The binder, a nanobody, starts out covering a patch of the Tetracyclin repressor-like C-terminal domain-containing protein from unclassified Acidobacteriota. There a helix ends in a loop, exposing alanine, valine and leucine side chains among polar neighbours.

Target sequence: MTAGALVQRFGSKRELVRAQARYAAATGDIGFGAPRTARLSSPLRALRAVTAVHAKLAESPCAALRNLAYLQNDLADPVLRRHLLRLGRAARARYEQLLADAVLSGELRADTDVRALARMIEVTLGGSYLAWTLYREGPAATHLRKDLDATLRPYLRRGVERAGS

Starting nanobody: QVQLQESGGGLVQAGGSLRLSCAASGTILSIISAGWYRQAPGKERELVAGIFSDGSTNYADSVKSRFTISRDNAKNTVYLQMNSLKPEDTAVYYCAALIMSGGVRFYWGQGTQVTVSS

Predicted structure:
Amino acid sequence: MTAGALVQRFGSKRELVRAQARYAAATGDIGFGAPRTARLSSPLRALRAVTAVHAKLAESPCAALRNLAYLQNDLADPVLRRHLLRLGRAARARYEQLLADAVLSGELRADTDVRALARMIEVTLGGSYLAWTLYREGPAATHLRKDLDATLRPYLRRGVERAGS
Amino acid sequence: QVQLQESGGGLVQAGGSLRLSCAASGTILSIISAGWYRQAPGKERELVAGIFSDGSTNYADSVKSRFTISRDNAKNTVYLQMNSLKPEDTAVYYCAALIMSGGVRFYWGQGTQVTVSS
Repeated sequence: MTAGALVQRFGSKRELVRAQARYAAATGDIGFGAPRTARLSSPLRALRAVTAVHAKLAESPCAALRNLAYLQNDLADPVLRRHLLRLGRAARARYEQLLADAVLSGELRADTDVRALARMIEVTLGGSYLAWTLYREGPAATHLRKDLDATLRPYLRRGVERAGS
Repeated sequence: QVQLQESGGGLVQAGGSLRLSCAASGTILSIISAGWYRQAPGKERELVAGIFSDGSTNYADSVKSRFTISRDNAKNTVYLQMNSLKPEDTAVYYCAALIMSGGVRFYWGQGTQVTVSS
């Protein structure tokens, strides 16, 4: 199914873009262009910046709940789910690239399974977003950063853990 | 089916030079980023040098100015030029690379021994 066929089904490009935004908010996949980038002096800093962009999409718990409700319907639609699957695969590949670069920069341990960690990060950010709508303790950005950092901690090379002060 | 093959290791006297090569083989591939690690007996594997997709490089302090990482995209090969070698550079050297071949995956080579005698 092409992008044109998706627009025809949903009646406008705006509706398709809105579905993509809901998916990005729920899964943390918002960095399609930002961390493309061996140019950053720290791949881990680039990865952590994703939580800041993700948090901007979670303006309030009520808005986040509406996004989750729409996402639930989107995933039930076979045509839209197929499109979102392509986006999800691309996002995971970008996380994998950042994590591989973090290994090569010395920020992550050499024995890091970057494919597994990329999947774990995707799941963690999605779960953190959902958990925030329930607990509502402080800003979403704080919640997402805390959960991302906890997920990364076992894979950090010694010394890098202390550099965050 | 992608494989990384290191070559160029061996025995060399202190002050000498070696050039390591890491060739990526497989069907229709490109190297996105790559690096060299080393591991001496009883020590943790440590980063030596990395080269990223934009051509920028990173070096361990212990090898800065003596080692140079480079790549030849036409040959899908990454190099480590090691000059002014010291006995403490003795280690197994491993190539690692992020490779696009249908998908994006991170690969390790099998390693090549470098021994620097005094």

Numbering runs sequentially along each chain and follows no antibody scheme. The binder's F106 rests on the hydrophobic centre of the patch, formed by target A100, V103, L104 and V114, while binder S33, Y37 and N58 make hydrogen bonds around it. None of these binders has been made or tested, so every structure and outcome is a computed prediction. Each design is compared with the reference, the best design so far.

## Positions 34, 58 and 105

What does A34H + N58Y + R105D do? Binder A34 grazes target L104, N58 hydrogen-bonds to the backbone of target S105, and R105 sits near the like charge of target R115.

The design ranks worse and cannot be placed reliably. Losing the hydrogen bond or crowding position 34 may outweigh any benefit of the charge reversal.

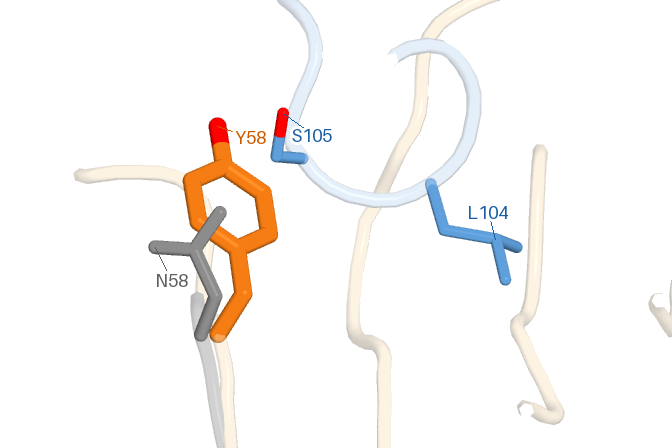
N58Y is overlaid on the reference pose near target L104 and S105, with the old side chain gray, the new one orange and target residues blue. Throughout, dashed lines are the polar contacts of just the one model drawn; some don't hold up in repeat predictions, and the text doesn't count them.

## Positions 56 and 106

How does S56L + F106V fare? S56 in CDR2 has no lasting contact, whereas F106 in CDR3 covers the hydrophobic centre.

The pair is predicted to impair binding, and no dependable pose emerges. Valine is probably too short to cover that surface.

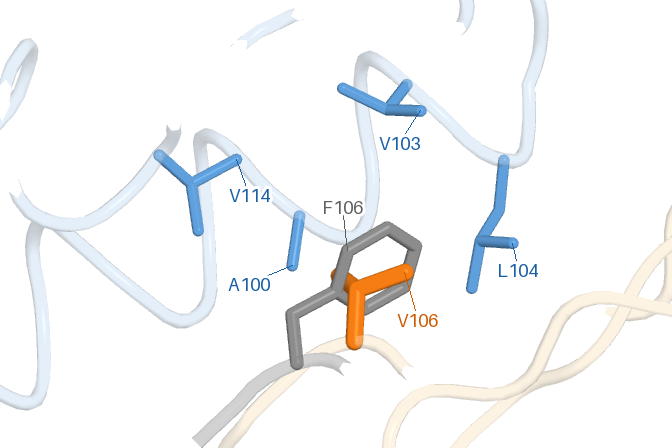
F106V is shown with target A100, V103, L104 and V114.

## Positions 54 and 96

Binder D54 makes no steady contact, and A96 only brushes target L104. What follows from D54S + A96W?

Weaker binding is predicted, with an uncertain pose. The contacts explain little, though tryptophan may not fit in an alanine's space.

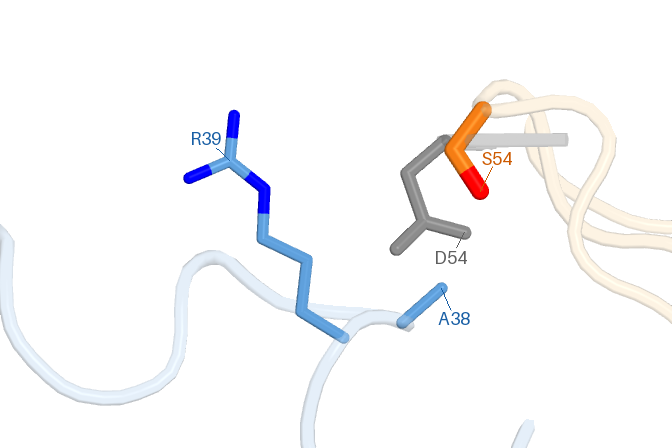
D54S is overlaid on the reference pose near target A38 and R39.

## Positions 98, 105 and 106

What about L98F + R105K + F106L, all in CDR3? L98 lies against target Q97 and A100, R105 neighbours target R115, and F106 occupies the hydrophobic centre.

This design ranks better and becomes the reference. The pose shifts: F98 takes over target A100, V103, L104 and V114, L106 keeps only glancing contacts, and K105 has no steady partner. Binder I32 meets target Q97, and binder Y37 moves its hydrogen bond from the backbone of target V103 to that of L104. One ring apparently substitutes for the other, and reduced charge repulsion may also help.

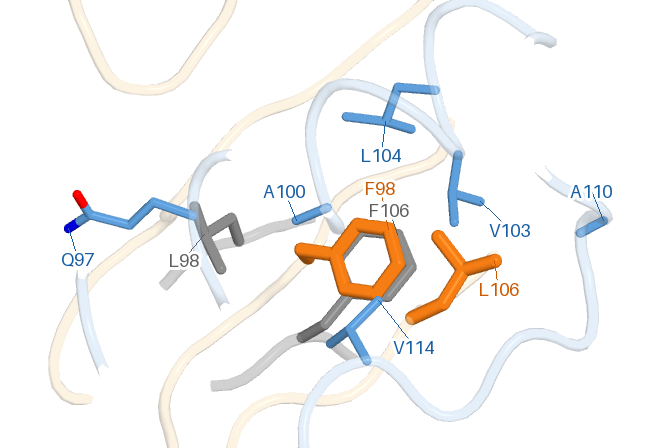
L98F + F106L is shown with target Q97, A100, V103, L104, A110 and V114.

## Positions 98 and 106

With binder F98 on the hydrophobic centre and L106 skimming its edge, what does F98V + L106F bring?

The design is predicted to bind far more tightly, and both edits carry forward. In another shift of pose, F106 reclaims the centre, V98 touches lightly beside it, and binder Y37 bonds again to the backbone of target V103. Only L98V + R105K now separates the reference from the start, which suggests that the ring at 106 does best with a small neighbour, although the lysine may contribute.

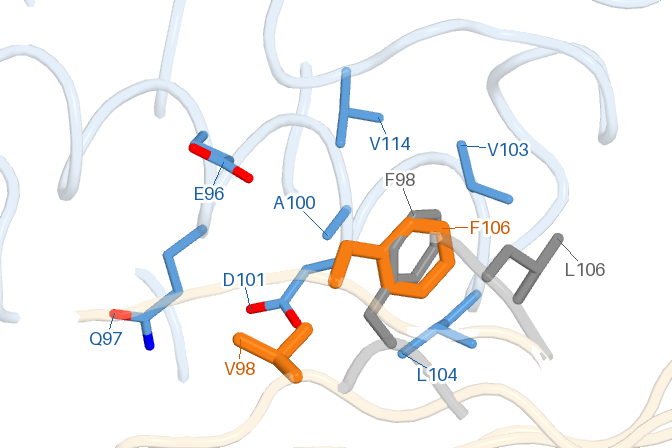
F98V + L106F is shown with target residues including A100, V103, L104 and V114.

## Positions 35, 56 and 58

Binder G35 just reaches target L104, S56 has no regular partner, and N58 bonds to the backbone of target S105. Where does G35W + S56F + N58Q land?

It ranks far worse, without a trustworthy pose. Tryptophan may obstruct the close approach that glycine allows, and the longer glutamine may misplace the hydrogen bond.

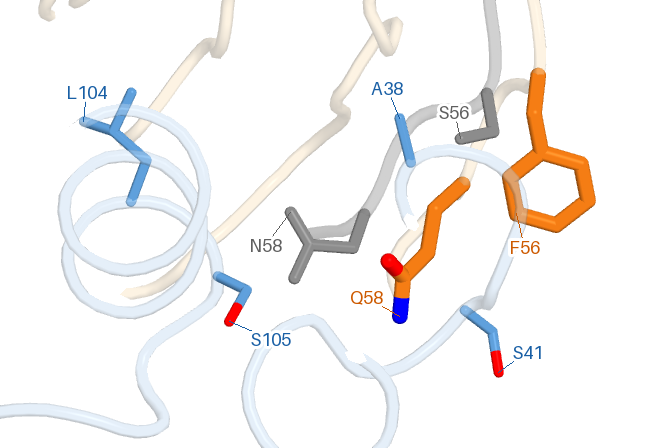
S56F + N58Q is shown with target A38, S41, L104 and S105.

## Positions 53 and 100

Neither S53 in CDR2 nor M100 in CDR3 touches the target consistently. What does S53Y + M100F change?

The pair is predicted to improve binding and joins the reference. Y53 lies on target T27, G28 and P35, and F100 on target Q20, A21, A24 and I30. Binder I28 also gains target R14, V17 and R18, while binder I32 leaves target Q97. The likely benefit is a second patch, where small target residues let flat rings come close, though neither edit can be credited alone.

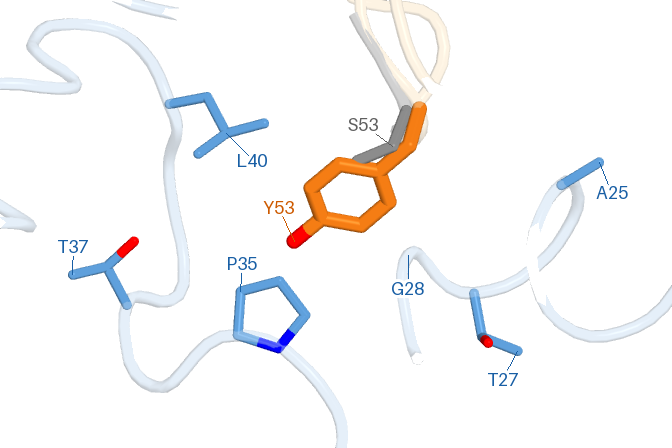
S53Y is shown near target T27, G28 and P35, with the old binder overlaid on the new pose.

## Positions 28 and 105

How does the target receive I28E + K105E? I28 in CDR1 leans on target R14, V17 and R18, and K105 now lies against target R115 despite their like charges.

The edits are predicted to be strongly deleterious, and the binder's placement is unclear. Nearby arginines need not favor glutamate: I28 probably uses their hydrocarbon stems and the valine as a nonpolar surface.

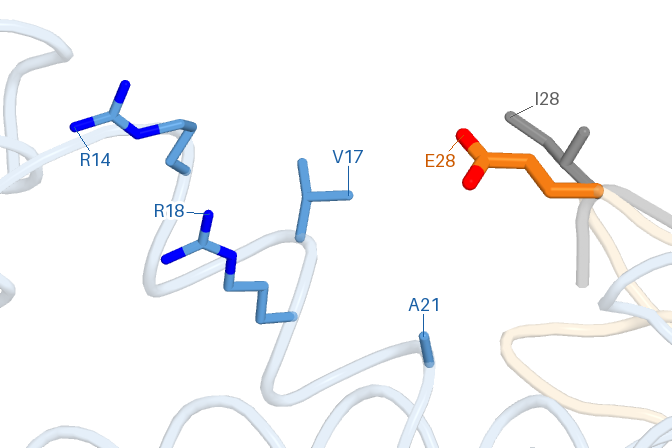
I28E is shown with target R14, V17, R18 and A21.

## Positions 28 and 34

And I28Y + A34N? Binder I28 contacts target R14, V17 and R18, while A34 scarcely meets target L104.

Much weaker binding is predicted, with no reliable pose. Tyrosine may fit the isoleucine's site poorly, or asparagine may disturb the nanobody's own packing.

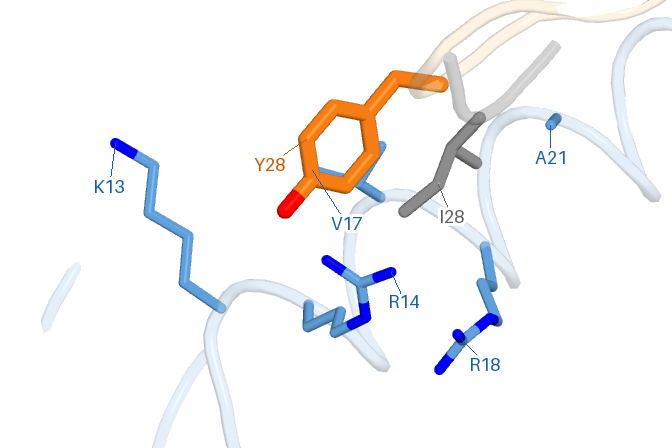
I28Y is overlaid on the reference pose near target R14, V17 and R18.

## Positions 98 and 100

Binder V98 sits on target A100, and binder F100 on target Q20, A21, A24 and I30. What comes of V98F + F100L?

The design is predicted to bind far worse, and its position is unresolved. F98 was accommodated beside L106, but here it may compete with F106, while leucine may cover the second patch less well.

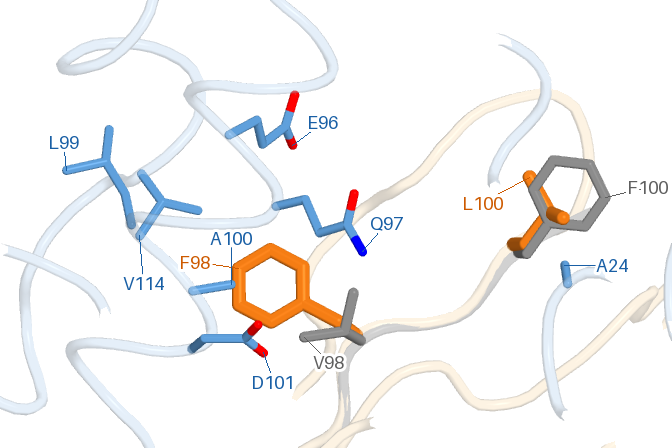
V98F + F100L is overlaid on the reference pose with target residues including A24, Q97 and A100.

## Positions 28 and 52

What should we expect from I28N + F52W? I28 rests on target R14, V17 and R18, and F52 in CDR2 on target D101, L104 and S105.

This pair ranks far worse and yields no convincing complex. Asparagine plausibly sacrifices nonpolar contact, and tryptophan may overfill the phenylalanine's site.

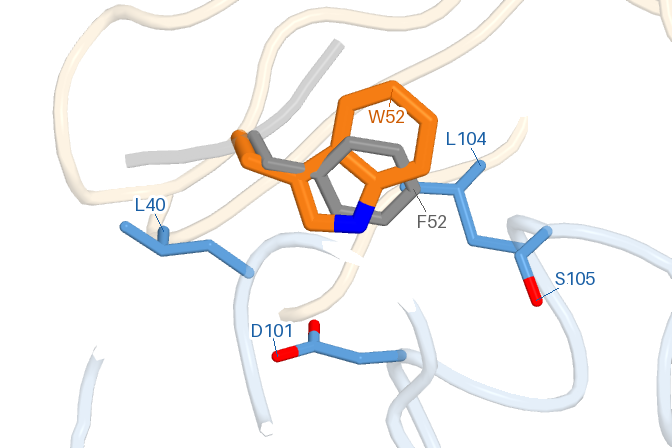
F52W is shown with target L40, D101, L104 and S105.

## Positions 33, 53 and 105

Binder S33 hydrogen-bonds to target D101, Y53 covers target T27, G28 and P35, and K105 meets target R115. How does S33D + Y53S + K105N compare?

It is predicted to impair binding greatly, leaving the pose in doubt. Aspartate would likely repel target D101, and serine lacks the tyrosine's reach.

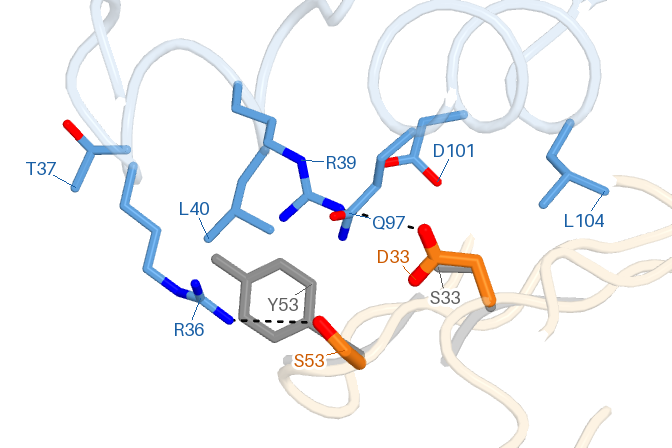
S33D + Y53S is shown with target residues including T37, Q97 and D101.

## Positions 30, 32 and 54

What happens with S30F + I32W + D54W? S30 bonds to the backbone of target A21 and touches target A25, I32 contacts target A24 and I30, and binder D54 has no steady partner.

The design ranks far worse. In a shifted pose, F30 has no stable contact, W32 meets target Q97 and bonds to target D101, and W54 grazes target A38 and D101. Binder I28 loses its contacts, so the added bulk seems to pull CDR1 off the second patch.

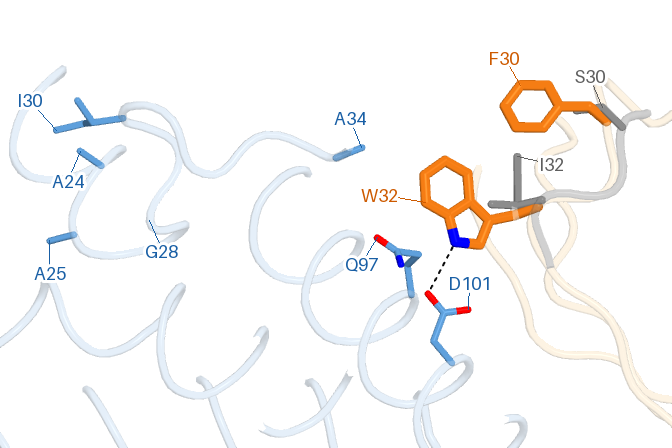
S30F + I32W is shown with target residues including A24, A25, Q97 and D101.

## Positions 31 and 54

Binder I31 only skims target A25, and D54 has no lasting contact. What is the effect of I31V + D54S?

Binding is predicted to be far weaker, and no pose is secure. The contacts do not explain this; either residue may help shape its loop.

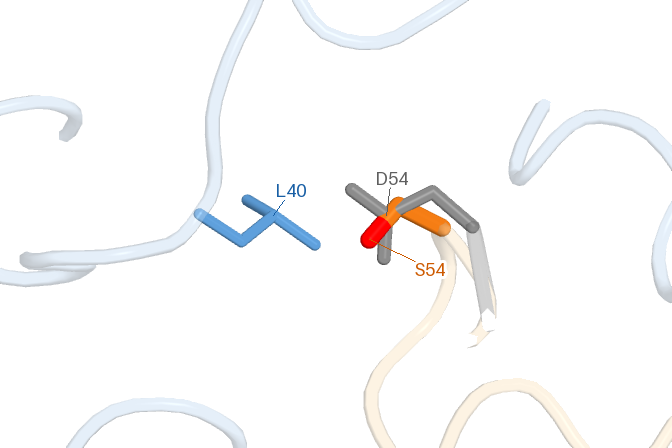
D54S is overlaid on the reference pose near target L40.

## Positions 28 and 31

How does I28Y + I31L do, given that I28 lies on target R14, V17 and R18 and I31 brushes target A25?

It ranks far worse, with no clear placement. Both designs containing I28Y lose, which hints at a poor fit for tyrosine, but each carries another edit.

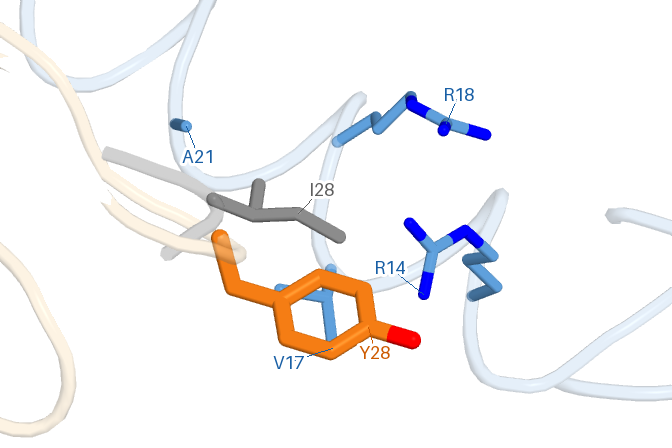
I28Y is overlaid on the reference pose near target R14, V17, R18 and A21.

## Positions 33 and 105

Binder S33 bonds to target D101, and K105 rests against target R115. What does S33L + K105Y give?

The pair is predicted to be strongly deleterious, and the complex cannot be modelled with confidence. Leucine's side chain cannot donate the hydrogen bond, a plausible cause, though the tyrosine may share the blame.

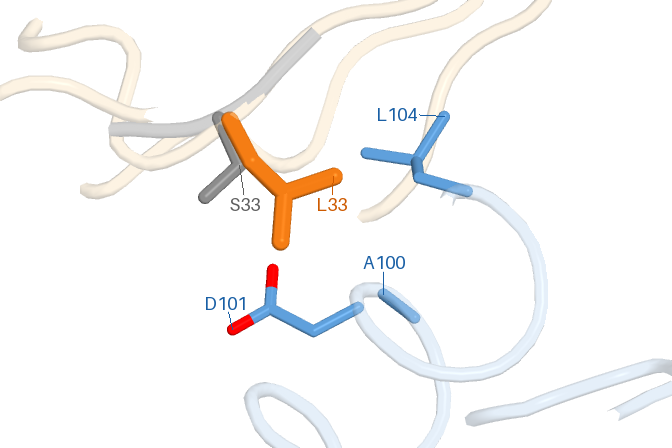
S33L is overlaid on the reference pose near target A100, D101 and L104.

## What the target wants

The best design carries S53Y + L98V + M100F + R105K. It ranks far better than the start, with a confidently predicted interface.

Final sequence: QVQLQESGGGLVQAGGSLRLSCAASGTILSIISAGWYRQAPGKERELVAGIFYDGSTNYADSVKSRFTISRDNAKNTVYLQMNSLKPEDTAVYYCAAVIFSGGVKFYWGQGTQVTVSS

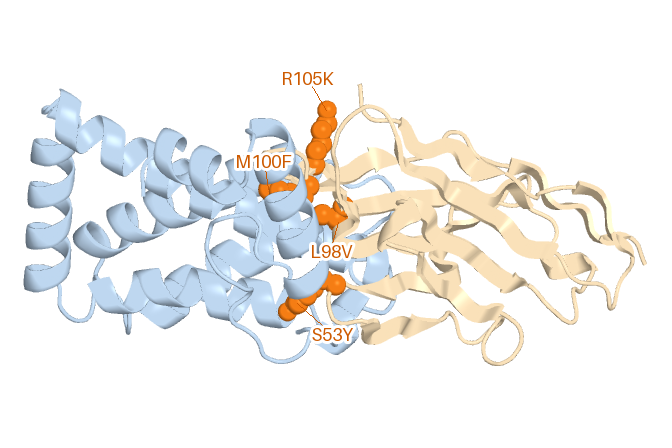
The final complex shows the target in pale blue, the binder in pale orange and the side chains changed from the start as orange spheres.

The predictions favor a single aromatic ring on target A100, V103, L104 and V114, best supplied by binder F106 beside a small V98. Around it, they favor keeping binder F52 and the hydrogen-bonding S33, Y37 and N58, which reach target D101 and the backbones of target V103 and S105, respectively.

They also favor covering the second patch, with aromatic residues at binder positions 53 and 100, isoleucines at 28 and 32, and a small hydrogen-bonding serine at 30.

Because every design combines edits, the cautions are inferences. The predictions argue against added bulk in CDR1, polar residues at 28, loss of the hydroxyl at 33, and rings at both 98 and 106. Binder K105 remains beside target R115, yet no design with an acid at 105 ranks better, so the modelled interface appears to rest mainly on close nonpolar fit and well-placed hydrogen bonds.